# Fitting a nanobody to a thioredoxin-like domain

The surface covered by this nanobody combines a helix with neighboring loops, where lysines and acidic side chains surround a phenylalanine. It belongs to a thioredoxin-like fold domain-containing protein from Nitidulidae, and the sequence shown may be just one domain.

Target: MDTLTGCQVLKKDGKLKNAEDILNPKITTVIYLFTAGHVTGRDIVLKTLKKVYHESKRRGGSWEVFFVSSDKSEEAFKAEFFSDKHGNWYALPYNDPRCEELRYKYNISSLPNVVVVRTDGEVVTLNGREDLESIGINVIVTWG

Starting nanobody: EVQLVESGGGLVQAGGSLRLSCVASGIIIEDHAMAWYRQPPGNERDWVATIVGDFTIYADSVKGRFTVSRDNAKNTLYLQMNSLEPEDTATYYCWDVADEIWGQGTLVTVSS

Structure prediction before any mutation:
């Protein structure tokens, strides 16, 4: 899994960081969050992901979340990412070419979508949205 | 420890103006993404405005009437509210985006 190699990502303080510095050896699991501010149904997915992400950090933090926006303007992207609906995680910059690469790689055809992968490339689930909707915070067990 | 203290709320007539302040300690406001939220009586908190670096973003319901700004020398976030309507009645909170820290709130009541 080297899609984020050389990528800068946006933190919720408004500053950019190198993805390599974030994905230190403690991080074993990457969660790609595919959505946008206008997407119907994103609220329950975001609310649940925020809860389980917080619990993951409390347990020592081996997960990291990257928002991959399909917002239609940079203003819409910023309004969405910097809202209280998103956890204290990261976003790919607006219009970063890796956004399209990730959507292609994981065959993203509907939003919201959540893909969970290990840093070694193993796909944990392509159906993370459905997991969050059906079993809620129990994904902390099933996603591992 | 980060603390945020809002002030400047009060009773104002419809059509009036009010400026809210949020004084921060434990952070340098210039380096943080900051936001204003409001909670109307009996309702959930609604997003009002966000400031990140030099960019500002507003909820549609307040665009053109409200302005968020900073005074970095005073470590203070402001919300200038113009053309106030009874629907703007709420407790207003400032919020530190990254630290997820809320202030105590300041009540704004807009009478008709």
């Amino acid at each position: 899994m080297d899609t984020l190699t050389g990528c800068q990502v946006l933190k919720k303080d408004g500053k950019l960081k190198n993805a390599e510095d974030i994905l230190n050896p403690k991080i074993t699991t990457v969660i790609y969050l595919f959505t946008a501010g206008h997407v119907t149904g994103r609220d329950i997915v975001l609310k649940t992901l925020k809860k389980v992400y917080h619990e993951s950090k409390r347990r020592g933090g081996s997960w990291e979340v990257f928002f991959v926006s399909s917002d239609k303007s940079e203003e819409a992207f910023k309004a969405e990412f910097f809202s209280d609906k998103h956890g204290n995680w990261y976003a790919l910059p607006y219009n970063d070419p890796r956004c399209e690469e990730l959507r292609y790689k994981y065959n993203i055809s509907s939003l919201p979508n959540v893909v969970v992968v290990r840093t070694d490339g193993e796909v944990v689930t392509l159906n993370g949205r459905e997991d969050l909707e059906s079993i809620g915070i129990n994904v902390i067990v099933t996603w591992g | 420890e980060v603390q945020l203290v809002e002030s400047g709320g009060g009773l104002v007539q419809a059509g009036g103006s009010l400026r809210l302040s949020c004084v921060a300690s434990g952070i340098i406001i210039e380096d943080h993404a900051m936001a204003w939220y409001r909670q109307p009586p009996g309702n959930e908190r609604d997003w009002v405005a966000t400031i990140v670096g030099d960019f500002t973003i507003y909820a549609d319901s307040v665009k053109g009437r409200f302005t968020v700004s900073r005074d970095n020398a005073k470590n203070t976030l402001y919300l200038q509210m113009n053309s106030l309507e009874p629907e703007d009645t709420a407790t207003y909170y400032c919020w530190d985006v990254a630290d997820e820290i809320w202030g105590q709130g300041t009540l704004v009541t807009v009478s008709s």

All structures and binding outcomes here are computer predictions, not measurements. Residues are numbered sequentially along each chain rather than by an antibody scheme. Every mutation is in the binder, and each variant is compared with its parent, the best design up to that point.

## 1. D31T

Binder D31, in CDR1, only grazes target D13 and K15. What does a threonine do here?

Predicted affinity rises, and D31T is carried forward. T31 makes no lasting contact with the target. Elsewhere, binder F55 settles against target F82, while binder A33 loses its contact with F82 and binder A98 its contact with D13. Removing a negative charge near target D13 may relieve repulsion, though the rearrangement could also contribute.

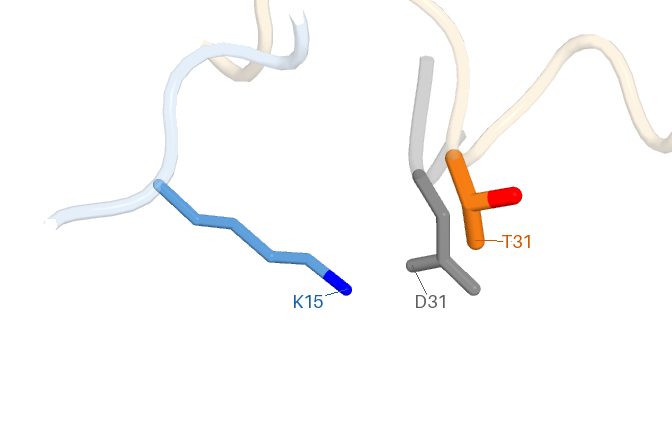
D31T near target K15, with the old side chain in gray, the new one in orange and the target in blue. In every panel, a dashed line is a polar contact in that particular model; some don't hold up in repeat predictions, and the text doesn't count them.

## 2. I57N

In CDR2, binder I57 rests against E75, K78 and A79 of the target helix. How does asparagine compare?

The variant is expected to be a much weaker binder, and the model finds no reliable placement for it. Isoleucine probably covers the methyl group of A79 and the hydrocarbon stems of E75 and K78, a job for which a polar amide is poorly suited.

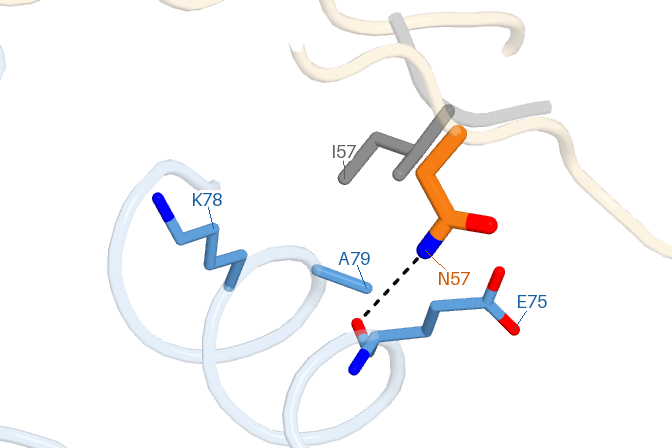
I57N beside target E75, K78 and A79.

## 3. V52D

Binder V52, also in CDR2, lies against the ring of target F82. What follows if it becomes aspartate?

The mutation is predicted to impair binding severely, leaving no trustworthy model of the complex. A carboxylate is costly to bury against a nonpolar ring, and nearby target D13 may repel it as well.

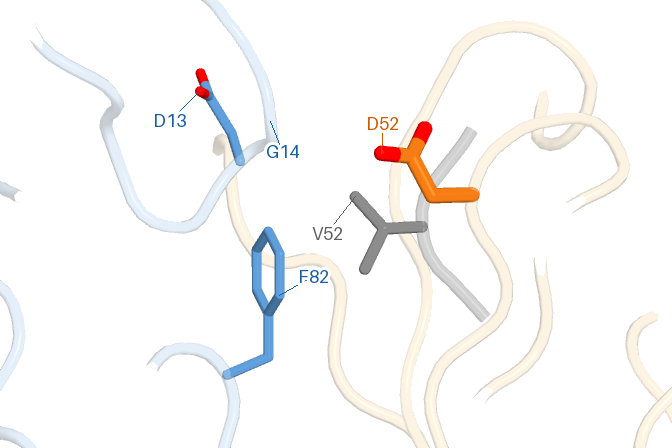
V52D with target D13, G14 and F82.

## 4. T50V

Binder T50, in CDR2, makes only glancing contact with target F82. Does swapping its hydroxyl for a methyl group matter?

Predicted affinity is essentially unchanged, so the parent stays. V50 likewise just brushes F82. Valine and threonine are nearly the same size, so the swap probably brings no new surface within reach.

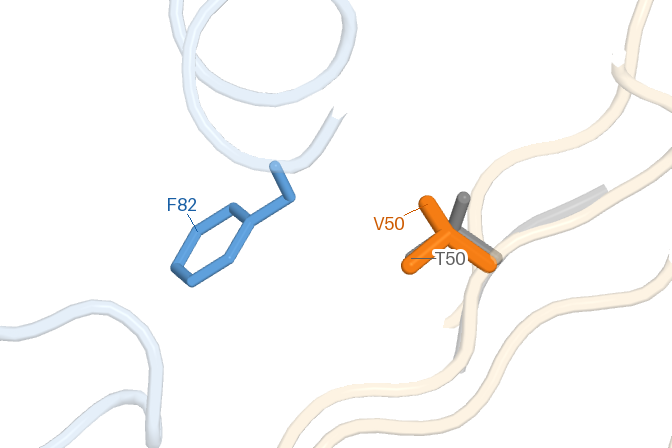
T50V next to target F82.

## 5. I57W

What happens when tryptophan replaces binder I57 against target E75, K78 and A79?

This variant ranks far worse, and its position on the target becomes uncertain. Tryptophan is largely hydrophobic, but its broad, rigid rings may not fit where isoleucine does. Together with I57N, this suggests that shape matters here as well as polarity.

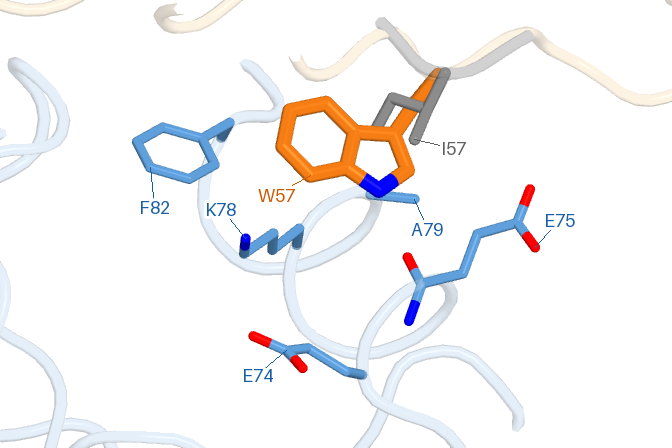
I57W with target E74, E75, K78, A79 and F82.

## 6. A98H

Binder A98, in CDR3, hydrogen-bonds through its backbone to target N88. How does a histidine fare in its place?

It is expected to hurt badly, and no convincing bound arrangement emerges. Histidine has the same backbone groups as alanine, so the parent's contacts do not explain the loss.

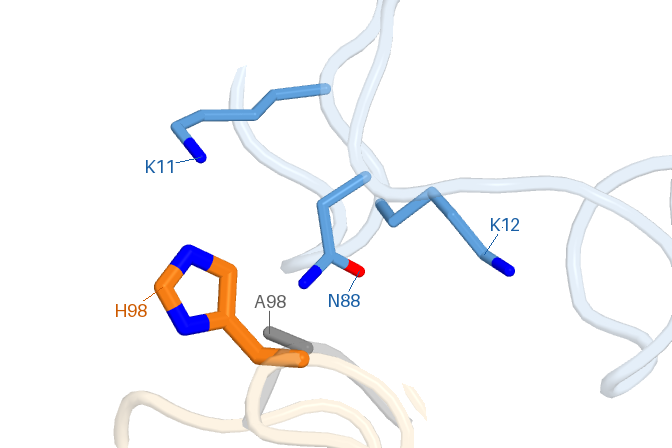
A98H near target K11, K12 and N88.

## 7. I57Y

Tyrosine offers a single ring tipped with a hydroxyl. What does it do in place of binder I57, which lies on target E75, K78 and A79?

Predicted affinity falls steeply, and the model cannot place the binder with confidence. As with tryptophan, a flat ring seems a poor substitute for a compact, branched side chain on this helix.

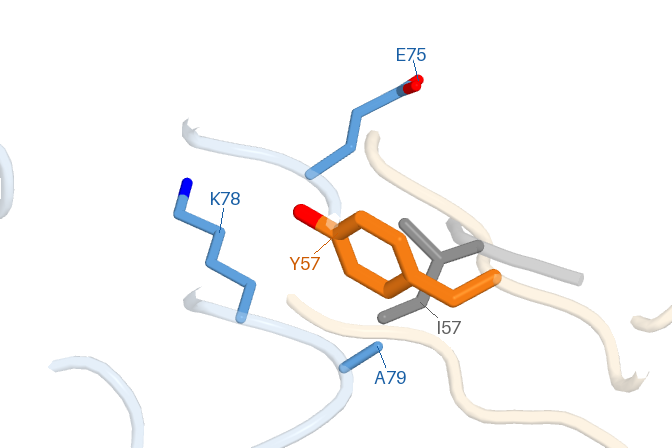
I57Y beside target E75, K78 and A79.

## 8. A98D

What is the effect of aspartate at binder A98, whose backbone bonds to target N88?

The variant ranks about level with the parent and is not kept, although the binder shifts on the target. D98 no longer bonds to N88. It forms a salt bridge with target K15 but also presses against the like-charged D13.

Binder T31 gains a backbone hydrogen bond to K15, and binder W47 moves from target A79 to S83 and D84. Binder Y37 loses its hydrogen bond to the D84 backbone, and binder I57 leaves target E75. These gains and losses appear to cancel.

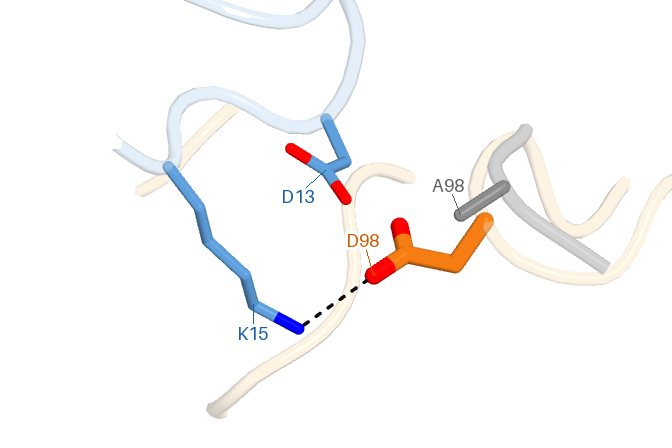
A98D with target D13 and K15, the parent superimposed on the variant's pose.

## 9. A33P

Binder A33, in CDR1, scarcely reaches target K12. What does proline change?

The variant is expected to be a stronger binder and becomes the parent, now carrying D31T and A33P. P33 sits against target D13 and F82. Binder A98 regains its contact with D13, while binder F55 comes off F82. The compact proline ring probably fills a small space, and it may also steady the backbone.

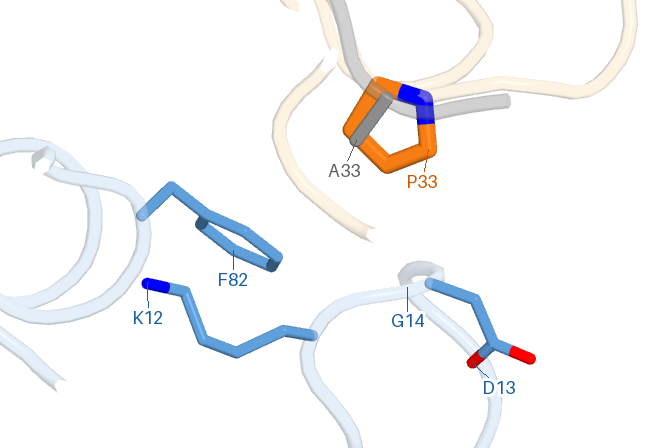
A33P among target K12, D13, G14 and F82.

## 10. P33I

Binder P33 now touches target D13 and F82. How does isoleucine behave at the same spot?

The variant ranks much worse, with no dependable structure for the complex. Nonpolar character alone is apparently insufficient. Isoleucine may be too bulky for a space that accepts alanine and proline, and it lacks proline's backbone constraint.

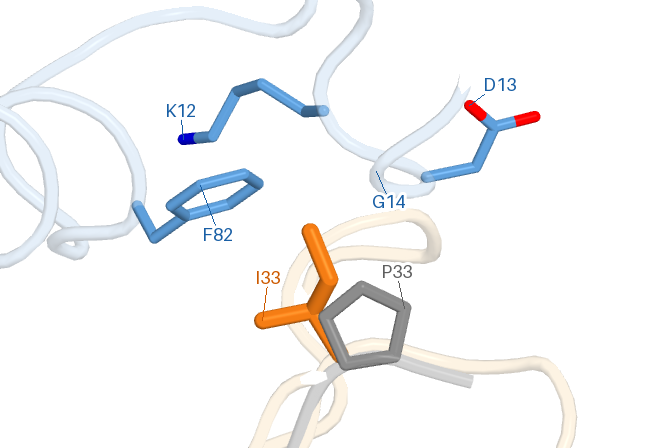
P33I superimposed on the parent's pose, with target K12, D13, G14 and F82.

## 11. W95E

Binder W95, at the base of CDR3, lies across target S83 and D84. What comes of making it glutamate?

Predicted affinity falls sharply, and the model no longer settles on a credible pose. The mutation removes a broad packing surface and would put a negative charge near D84. Either could account for the loss.

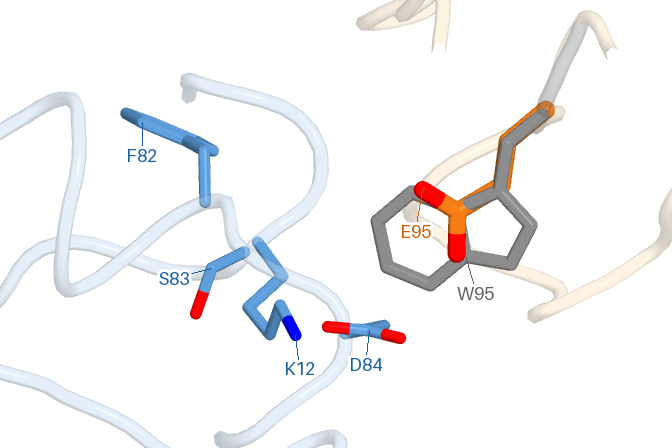
W95E superimposed on the parent's pose, with target K12, F82, S83 and D84.

## 12. T50I

Binder T50 still only skims target F82. What does isoleucine do there?

The mutation is predicted to improve binding and joins D31T and A33P in the parent. I50 packs against target A79. Isoleucine is one carbon longer than valine, which plausibly lets it reach the helix, although valine was tried before A33P was present.

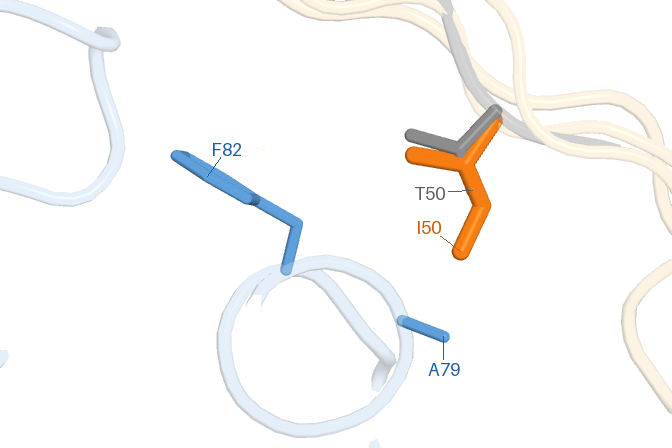
T50I with target A79 and F82.

## 13. D99N

Binder D99, in CDR3, has no persistent contact with the target. Does neutralizing it to asparagine make a difference?

The variant is expected to bind about as well as the parent, which is retained. N99 also stays clear of the target, so the charge here probably matters little to the interface.

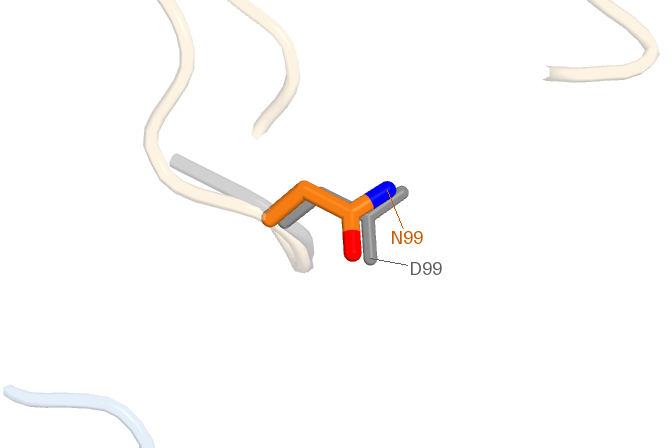
D99N, with no target residue near enough to be drawn.

## 14. A98W

In this parent, binder A98 touches target D13 and keeps its backbone bond to N88. What happens with tryptophan?

Predicted affinity holds roughly steady, and the mutation is not adopted. W98 preserves the backbone bond and spreads over target K11, K12, D13 and N88. Covering these polar residues may cost about as much in displaced water as it gains in packing. Since tryptophan is accommodated, bulk alone is unlikely to explain the histidine result, though the parents differ.

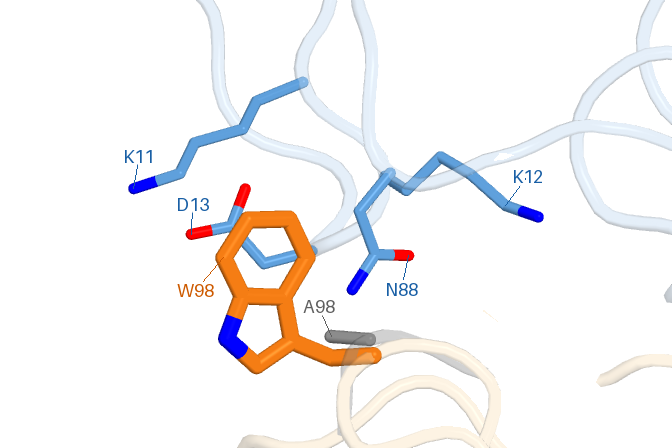
A98W with target K11, K12, D13 and N88.

## 15. I57Y

Binder I57 still rests on target E75, K78 and A79, but the parent now includes P33 and I50. How does tyrosine fare in this setting?

It is again predicted to impair binding greatly, and the parent stays. This time there is a pose to inspect: Y57 touches E75 and A79 but loses K78, while binder F55 picks up E75. The ring seems unable to reproduce isoleucine's fit in either setting.

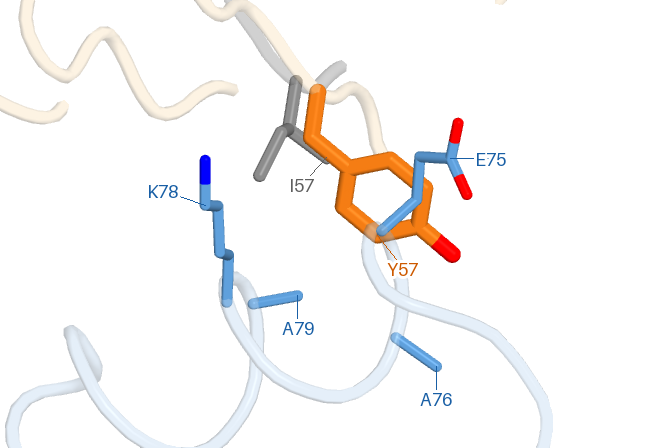
I57Y with target E75, A76, K78 and A79.

## What this target wants

The best design carries D31T, A33P and T50I. It ranks far better than the start, and its interface is modelled with confidence.

Final nanobody: EVQLVESGGGLVQAGGSLRLSCVASGIIIETHPMAWYRQPPGNERDWVAIIVGDFTIYADSVKGRFTVSRDNAKNTLYLQMNSLEPEDTATYYCWDVADEIWGQGTLVTVSS

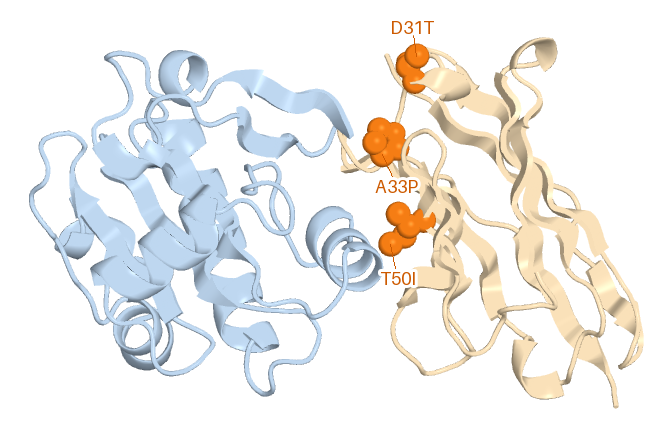
The whole final complex, with the target in pale blue, the binder in pale orange and the side chains that differ from the start as orange spheres.

On the target helix, the predictions favor branched aliphatic side chains from CDR2: binder I57 across E75, K78 and A79, I50 on A79, and V52 on F82. Binder W47 and F55 add packing on A79 and K78, respectively. In CDR1, they favor proline at 33, against target D13, and threonine over aspartate at 31.

Along the target loops, they favor keeping binder W95 on S83 and D84. Binder Y37 hydrogen-bonds to D84, and W102 packs against it. Binder V97 touches target K12 and F82, A98 bonds through its backbone to target N88, and E100 forms a salt bridge with target K50. Of these, only positions 95 and 98 were varied, and alanine suffices at 98.

The predictions argue against asparagine or large aromatic rings at binder position 57, acidic residues at 52 and 95, isoleucine at 33 and histidine at 98. Extra contacts around position 98 bring no predicted gain, so a close fit by modest nonpolar side chains near target A79 and F82 looks the more promising route.